A minibinder for a Flavobacterium recombinase domain

The binder covers a largely helical, hydrophobic surface with polar and charged edges on a resolvase/invertase-type recombinase catalytic domain from an unclassified Flavobacterium. The binder itself has 65 residues and forms two helices. All structures and outcomes here are computed predictions, and none has been measured.

Target sequence: MTAVYTIEQNISTQENIVDGAKVYIDNVRGSVKFSDRTEGKKLMLEIENGNVKELHVHSIDRLGKNTIDILSTINLITSYGCNVIADKEGLQMLIDGKENPIAKMMIGILSTLSDKTLNEWKDY

Starting binder: MSRAEIERRRRRLLEEIYYYADLVLELFIRLNRGEDPERILAEIGRAHAEIKARIAELRRLKAMQ

The predicted pose of the binder on its target:
């Protein structure tokens, strides 16, 4: 299926709703990492189960509390074969079911940002 | 090295890693929009190397604890 993820504070940005898409809406502060968000967790379970093929967001900044969280979230979603489409940035992780060259480079950098020591020491 | 020194170095390293991660994300957006791909790719490579260097230093600091 196709999913749309949004934050309630920007309801007017839901113009990206595709017919038949399931909408996930969180009401959270930007300081909450994606995996701790109520609807974000539900969405990730569906992605992990292979039930979501495309995820639409207004902007990639909806997918994490900071750049590391955003990039880690995008990498995880695409690792399950789910495309990420961000309208503001004009970004698509998959084009015709294949990684675009930009997405491949992002994944290389994301492996560096997934370092265990970095992740253990960056938490508050 | 003192605990205070380790904590100051840790904090500085994290700030620099976040700075370069933010730069990498901005560079990806610019590349996606078709800006000067040869120059942008080189800048991403340099920022990536800066991130790796700082993570290596974090590992060394953790090993001192």
């Amino acid at each position: 299926m196709t999913a749309v993820y949004t934050i309630e504070q920007n309801i007017s940005t839901q113009e990206n709703i595709v017919d038949g898409a399931k909408v996930y809406i969180d009401n959270v502060r930007g300081s909450v990492k994606f995996s701790d968000r109520t609807e974000g967790k539900k969405l990730m379970l569906e992605i992990e189960n292979g039930n979501v093929k495309e995820l639409h967001v207004h902007s990639i900044d909806r997918l994490g509390k900071n750049t590391i969280d955003i990039l880690s979230t995008i990498n995880l979603i695409t690792s399950y074969g789910c495309n990420v489409i961000a309208d503001k940035e004009g970004l698509q992780m998959l084009i015709d079911g294949k990684e675009n060259p930009i997405a491949k480079m992002m994944i290389g950098i994301l492996s560096t940002l997934s370092d265990k020591t970095l992740n253990e020491w960056k938490d508050y | 090295m003192s605990r205070a020194e380790i904590e100051r170095r840790r904090r500085r390293l994290l700030e620099e890693i976040y700075y370069y991660a933010d730069l990498v994300l901005e560079l990806f957006i610019r590349l996606n929009r078709g800006e000067d791909p040869e120059r942008i790719l080189a800048e991403i490579g340099r920022a990536h190397a800066e991130i790796k260097a700082r993570i290596a230093e974090l590992r060394r600091l953790k090993a001192m604890q």

Every replacement is in the binder. Each variant is made from, and compared with, the running best, which at first is the starting binder.

Do Asp22Leu, Leu58Phe and Leu61Phe sacrifice binding strength? Yes, predicted strength falls. In the first helix, Asp22 hydrogen-bonds to target Thr67, which leucine cannot do. In the second, both leucines lie against target Trp121, where phenylalanines may be too bulky. The variant cannot be placed reliably on the target, so these explanations remain guesses.

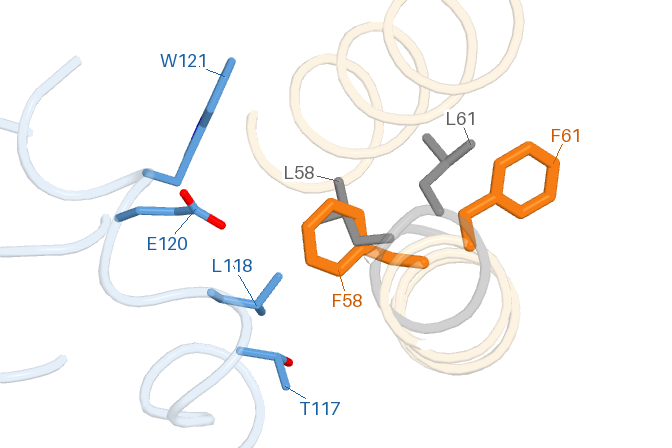
Leu58Phe and Leu61Phe near target Leu118 and Trp121, with old side chains gray, new ones orange and target residues blue. The close-ups each come from a single predicted structure, whose polar contacts are dashed; the description keeps to bonds found in a majority of the models.

Is the binder improved by Asp22Leu, Val24Ile and Lys52Thr? It appears not; predicted binding worsens. Val24 rests against target Ile109, while Lys52 only grazes target Thr112. The binding position is again uncertain. Losing the hydrogen bond from Asp22 is a suspect shared with the previous variant, though it is not tested alone.

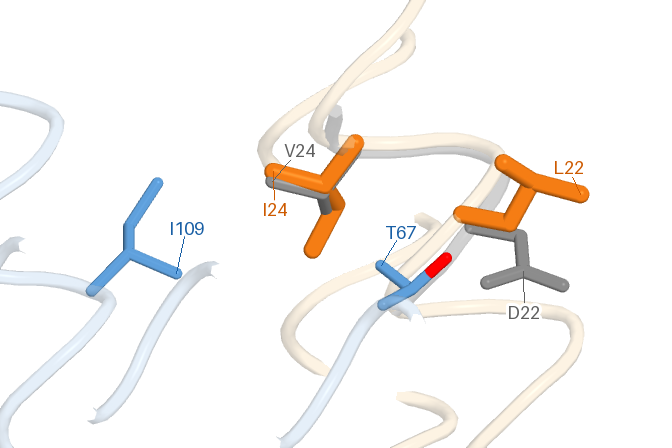
Val24Ile and Asp22Leu with target Thr67 and Ile109.

What do Arg10His, Leu14Glu, Arg33Tyr and Lys62Arg do to affinity? Nothing meaningful; predicted affinity holds steady. His10 still touches target Trp121 but loses the hydrogen bond to its backbone, and Glu14 makes only faint contact with target Lys122. Tyr33 keeps the backbone bond to target Lys88 and adds one to Gly90, while Arg62 preserves the salt bridge to target Glu120. Gains and losses may cancel, and the starting binder stays.

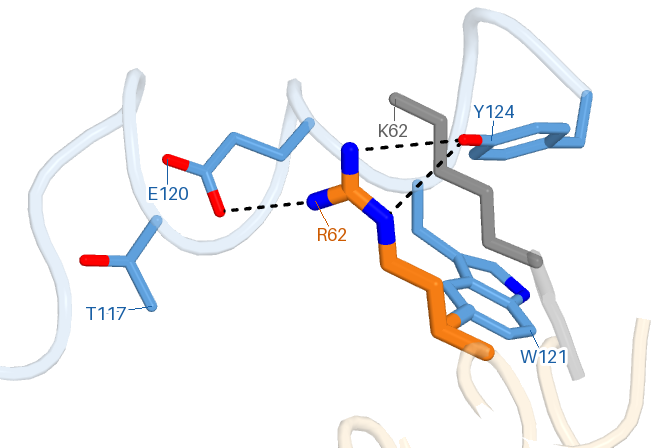
Lys62Arg with target Thr117, Glu120, Trp121 and Tyr124.

Do Arg10Tyr, Phe28Tyr and Arg59Ala undermine what the running best does well? Yes, binding is predicted to weaken, and no dependable complex emerges. Phe28 sits among target Ile102, Met105, Met106 and Ile109, a greasy setting that may not suit a hydroxyl. The variant also removes the arginines that bond to the backbone of target Trp121 and pair with target Asp115.

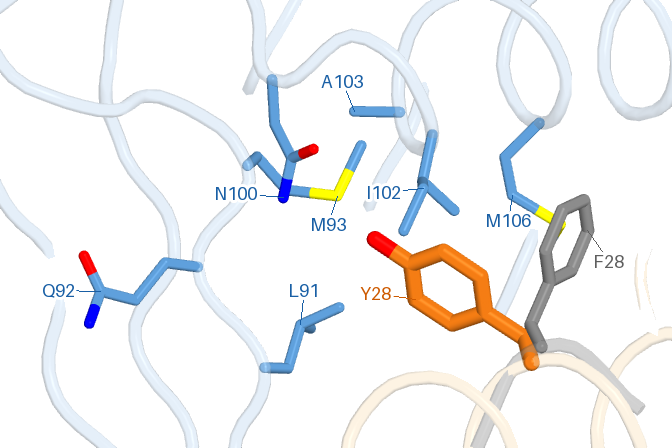
Phe28Tyr near target Leu91, Ile102 and Met106.

Do Ala21Glu, Phe28Val and Ile55Lys sacrifice binding strength? Yes, modelled strength drops. Ala21 faces target Leu113, and Ile55 lies against target Thr112, Asp115 and Leu118. Putting charges beside those leucines could be costly, as could shrinking Phe28 within its hydrophobic patch, but the complex is too uncertain to tell.

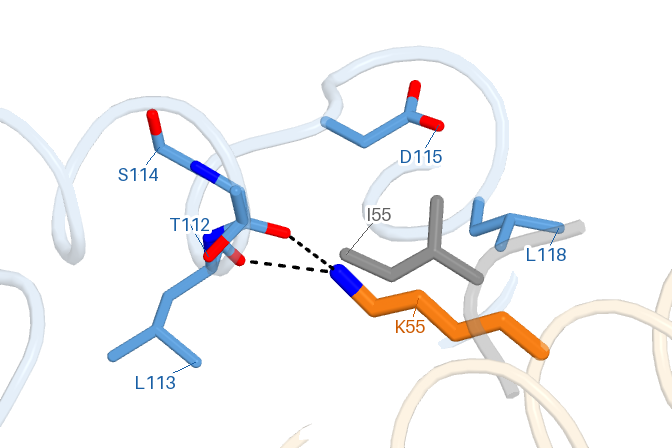
Ile55Lys near target Thr112, Asp115 and Leu118.

Is the binder improved by Ile51Ser? It appears so; predicted binding strengthens. Serine touches target Leu113 just as isoleucine does. Around it, binder Ile55 gains Leu113, Leu58 gains target Thr117, and Val24 moves from target Ile109 to Leu110, while Arg10 loses its backbone bond and Leu14 leaves target Lys122. A smaller side chain may let the helices settle differently in this design. This variant becomes the running best.

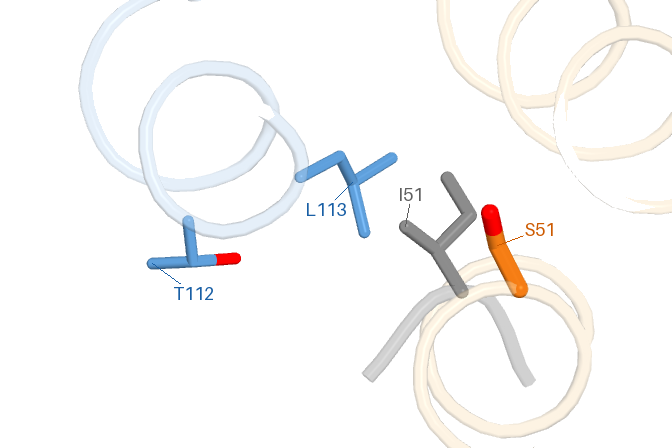
Ile51Ser with target Thr112 and Leu113.

What do Tyr18Glu, Phe28Trp and Lys62Glu do to affinity? They lower it, by prediction. Glu18 trades contact with target Ile68 and Tyr124 for a salt bridge to Lys122. Trp28 reaches target Leu91, Met93 and Leu110 but leaves Met105 and Ile109. Glu62 loses the salt bridge to target Glu120, whose charge it now shares. Those last two changes could outweigh the new ion pair.

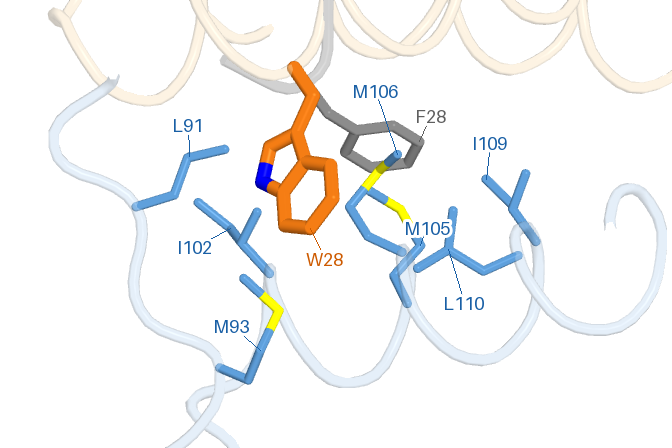
Phe28Trp among target Leu91, Met93, Met105, Met106, Ile109 and Leu110.

Do Arg10Leu, Arg33Leu, Leu41Ile and Leu58Val undermine the running best? Yes, predicted binding is far weaker. Leu10 stays against target Trp121, but Leu33 gives up the backbone bond to target Lys88, and Ile41 slips off target Met105. Val58 loses target Trp121 and only brushes Thr117. Valine may be too short here, and it suits a helix less well than leucine, though the blame cannot be divided.

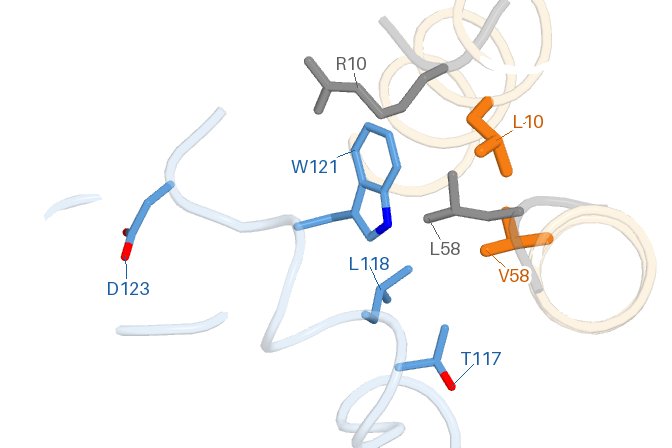
Leu58Val and Arg10Leu with target Thr117, Leu118 and Trp121.

Do Arg10Trp, Ala21Gly, Asn32Leu and Ile55Trp sacrifice binding strength? Yes, the expected loss is large, and the binder finds no convincing position. Leucine cannot reproduce the hydrogen bond from Asn32 to the backbone of target Gly90, and glycine tends to loosen a helix. The tryptophans may crowd target Trp121 at position 10 and target Leu113 and Asp115 at position 55.

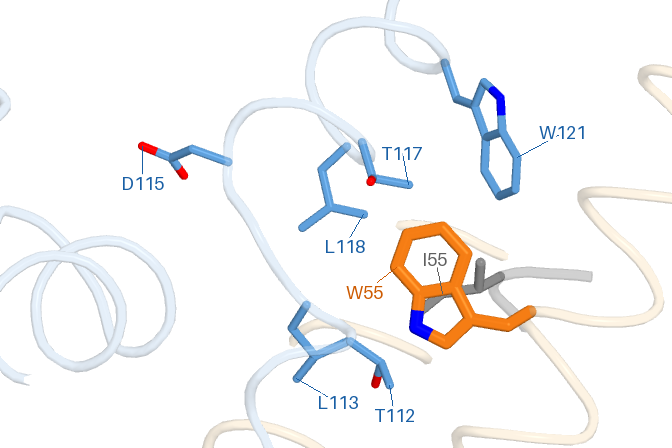
Ile55Trp near target Leu113, Asp115 and Leu118.

Is the binder improved by Arg10Glu, Tyr18Ile, Leu31Ile and Lys62Glu? It appears not; computed binding worsens greatly, with no trustworthy placement. The isoleucines alter side chains that meet target Ile68, Tyr124 and Ile102. Both glutamates reverse a positive charge, one beside target Trp121 and the other opposite Glu120, where repulsion is plausible.

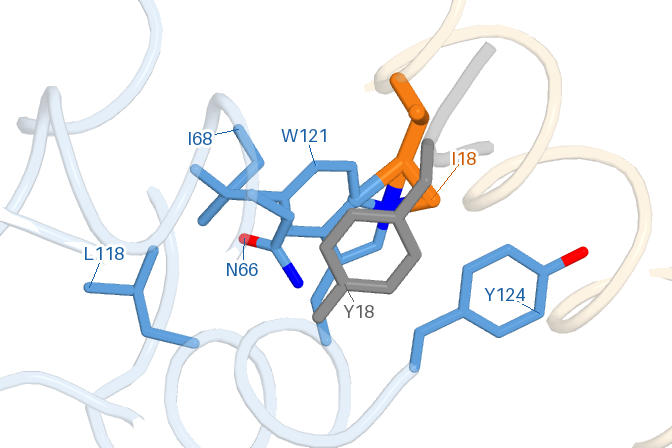
Tyr18Ile near target Ile68 and Tyr124.

What do Asp22Leu, Leu25Gln, Phe28Ala and Lys52Arg do to affinity? They lower predicted affinity sharply and leave the complex unresolved. Leu25 ordinarily covers target Ile60 and Thr67, and Phe28 covers Met105, Met106 and Ile109. Making one polar and the other tiny probably strips the hydrophobic center, while the hydrogen bond from Asp22 goes too. Lys52 has little contact to lose.

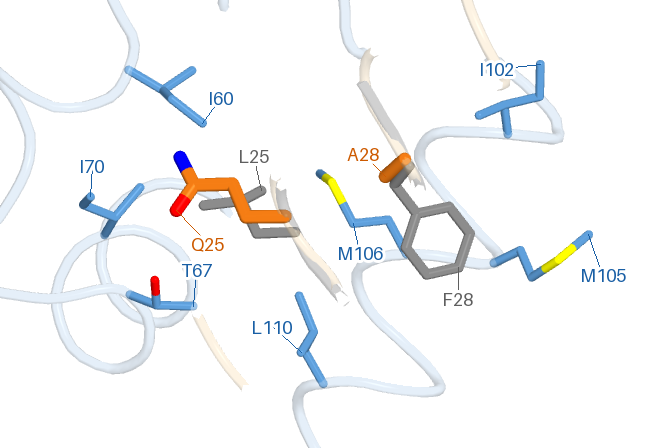
Phe28Ala and Leu25Gln, laid onto the earlier design's pose, near target Ile60, Thr67 and Met106.

Do Leu14Met, Tyr18Ala, Leu25Glu and Phe28Ala undermine the running best? Yes, severely, according to a prediction that cannot settle where the binder sits. Methionine is a mild change beside target Trp121, but the alanines remove two aromatic rings, and Glu25 would bring a charge against target Ile60. Asp22 is intact this time, which suggests that it cannot make up for lost hydrophobic contact.

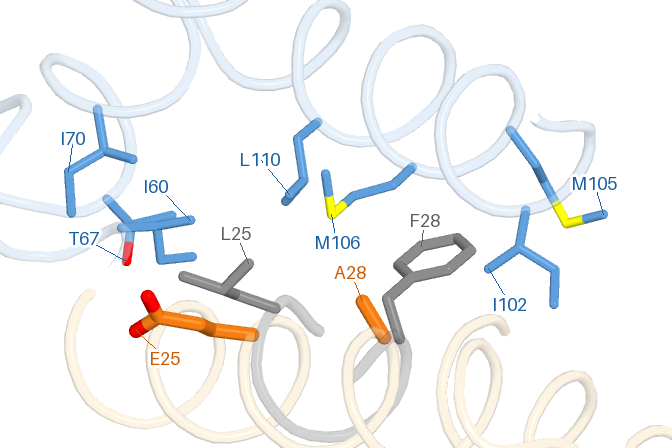
Leu25Glu and Phe28Ala, laid onto the earlier design's pose, near target Ile60, Ile70 and Met106.

Do Tyr18Asp, Val24Ala, Phe28Ile and Leu41Ile sacrifice binding strength? No, predicted strength improves. Ile28 keeps target Met105, Met106 and Ile109 and adds Ile102, so a ring seems unnecessary there. Ala24 shifts from target Leu110 to Ile109, and binder Arg10 regains its backbone bond to target Trp121. Asp18 gives up target Ile68 and Tyr124 for slight contact with Lys122, and Ile41 only skims Met105. No single replacement can take the credit, and all four enter the running best.

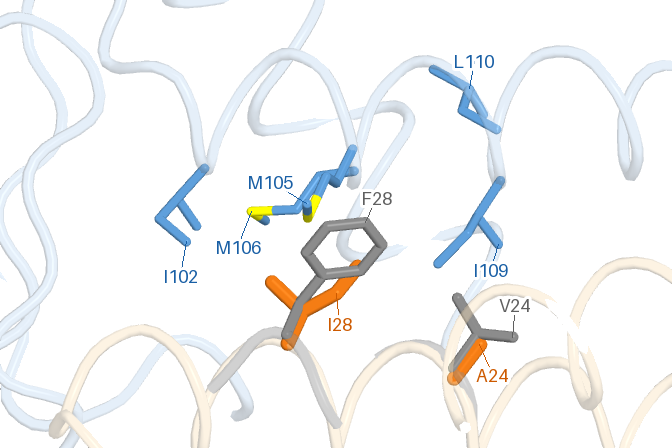
Phe28Ile and Val24Ala with target Ile102, Met105, Met106 and Ile109.

Is the binder improved by Asp22Tyr, Leu25Gln and Gln65Thr? It appears not; predicted binding is much worse. Tyr22 loses the hydrogen bond to target Thr67 and finds no lasting partner. Gln25 leaves target Ile60 and Thr67, lying instead against hydrophobic Met106 and Ile109, a poor match for an amide. Thr65, at the binder's tail, hardly reaches target Trp121. Losing the hold around Thr67 is a likely cause.

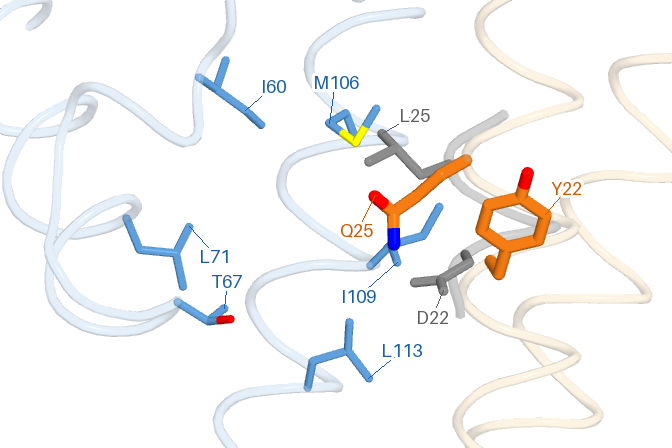
Leu25Gln and Asp22Tyr near target Ile60, Thr67, Met106 and Ile109.

What does Ile55Ala do to affinity? It lowers the predicted affinity. Isoleucine spans target Thr112, Asp115 and Leu118, whereas alanine just brushes Thr112. Binder His48 also loses its packing against target Gly108 and Thr112. Since this replacement comes alone, the loss belongs to position 55, whose bulk apparently helps seat the second helix.

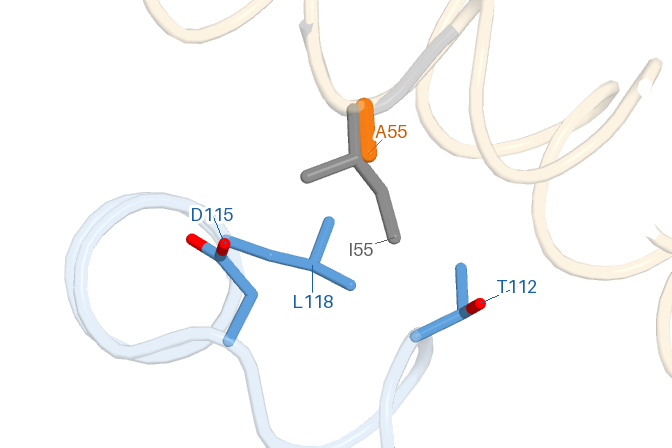
Ile55Ala with target Thr112, Asp115 and Leu118.

Do Leu14Ile, Asp22Ser and Lys52Arg undermine the running best? Yes, modelled binding weakens. Yet Ile14 keeps target Lys122 and adds Trp121, Ser22 retains the hydrogen bond to target Thr67, and Arg52 sits more fully against target Thr112. The contacts do not explain this result.

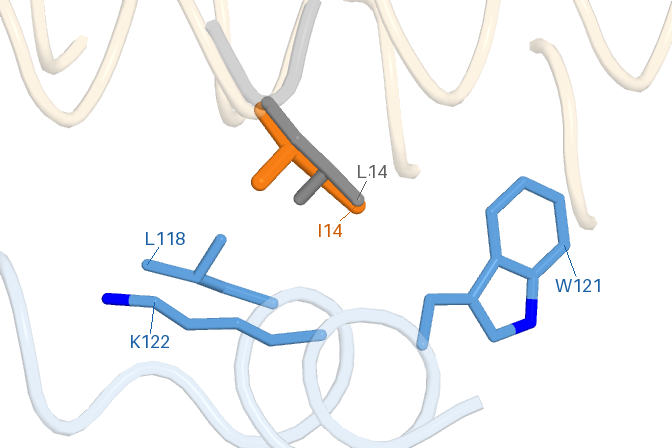
Leu14Ile with target Leu118, Trp121 and Lys122.

Do Leu14Val, Arg33Ala and Ser51Ile sacrifice binding strength? No, predicted strength improves greatly. Val14 keeps target Lys122, and nearby binder Asp18 now forms a salt bridge with that lysine, perhaps given room by the smaller neighbor. Ala33 drops the bond to target Lys88, which seems dispensable. Ile51 meets target Thr112, where serine had no steady partner left, and binder Ala21 and Ile41 settle against target Thr67 and Met105. Reversing an earlier gain hints that position 51 depends on its surroundings, though its effect is not isolated here. All three enter the running best.

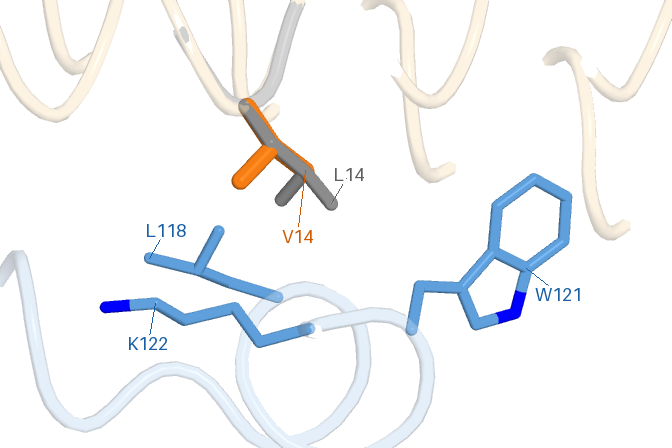
Leu14Val with target Leu118, Trp121 and Lys122.

Is the binder improved by Val14Ala, Ile29Leu, Asn32Asp and Ile44Val? It appears not; predicted binding falls steeply. Leu29 keeps target Ile60 and Glu89, and Val44 keeps Met105, but Ala14 loses Lys122 and binder Ile41 loses Met105. Asp32 forfeits hydrogen bonds to target Asn100 and the backbone of Gly90. Aspartate lacks asparagine's side-chain hydrogen donor, which may explain part of the drop.

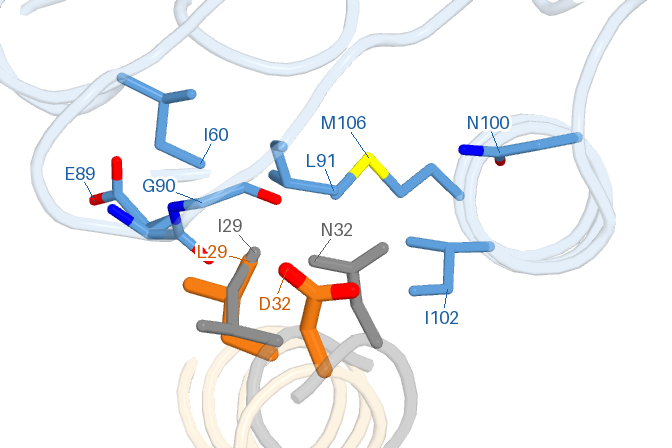
Asn32Asp and Ile29Leu near target Ile60, Glu89, Gly90 and Asn100.

The best design overall is the variant that introduces Leu14Val, Arg33Ala and Ser51Ile. It also carries Tyr18Asp, Val24Ala, Phe28Ile and Leu41Ile, with position 51 back at its original isoleucine. Its modelled interface is confident, and it is predicted to bind far better than the starting binder.

Final binder: MSRAEIERRRRRLVEEIDYYADLALELIIRLNAGEDPERIIAEIGRAHAEIKARIAELRRLKAMQ

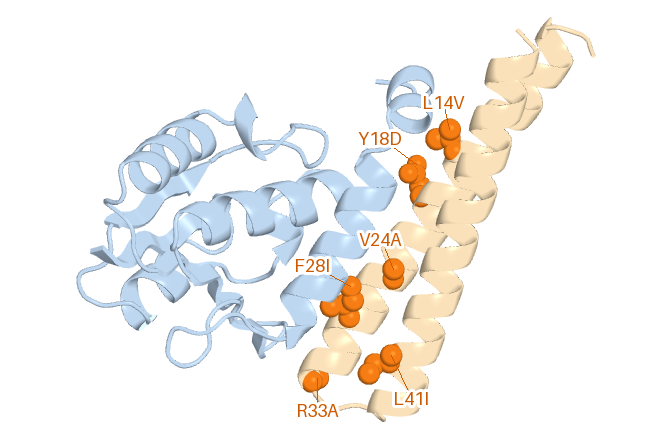
The whole final complex, with the target pale blue, the binder pale orange and side chains that differ from the start as orange spheres.

For this target, the predictions favor a hydrophobic center with well-matched side chains. Binder Leu25 covers target Ile60 and Thr67, Ile28 meets Ile102, Met105 and Met106, and the small Ala21 and Ala24 fit beside Leu113 and Ile109. On the second helix, Ile55 supplies bulk against target Thr112 and Leu118, while Leu58 and Leu61 rest against Trp121.

Around that center, they favor specific polar partners: binder Asp22 for target Thr67, Asn32 for Gly90 and Asn100, His48 for Thr112, and Arg10 for the Trp121 backbone. Charges are complementary, with binder Asp18 opposite target Lys122, Arg59 opposite Asp115 and Lys62 opposite Glu120.

The predictions argue most directly against alanine at binder position 55. With less certainty, because these replacements come in groups, they also disfavor a polar residue at 25, alanine, valine or a ring larger than phenylalanine's at 28, a negative charge at 62, and replacing Asp22, Asn32 or Leu58.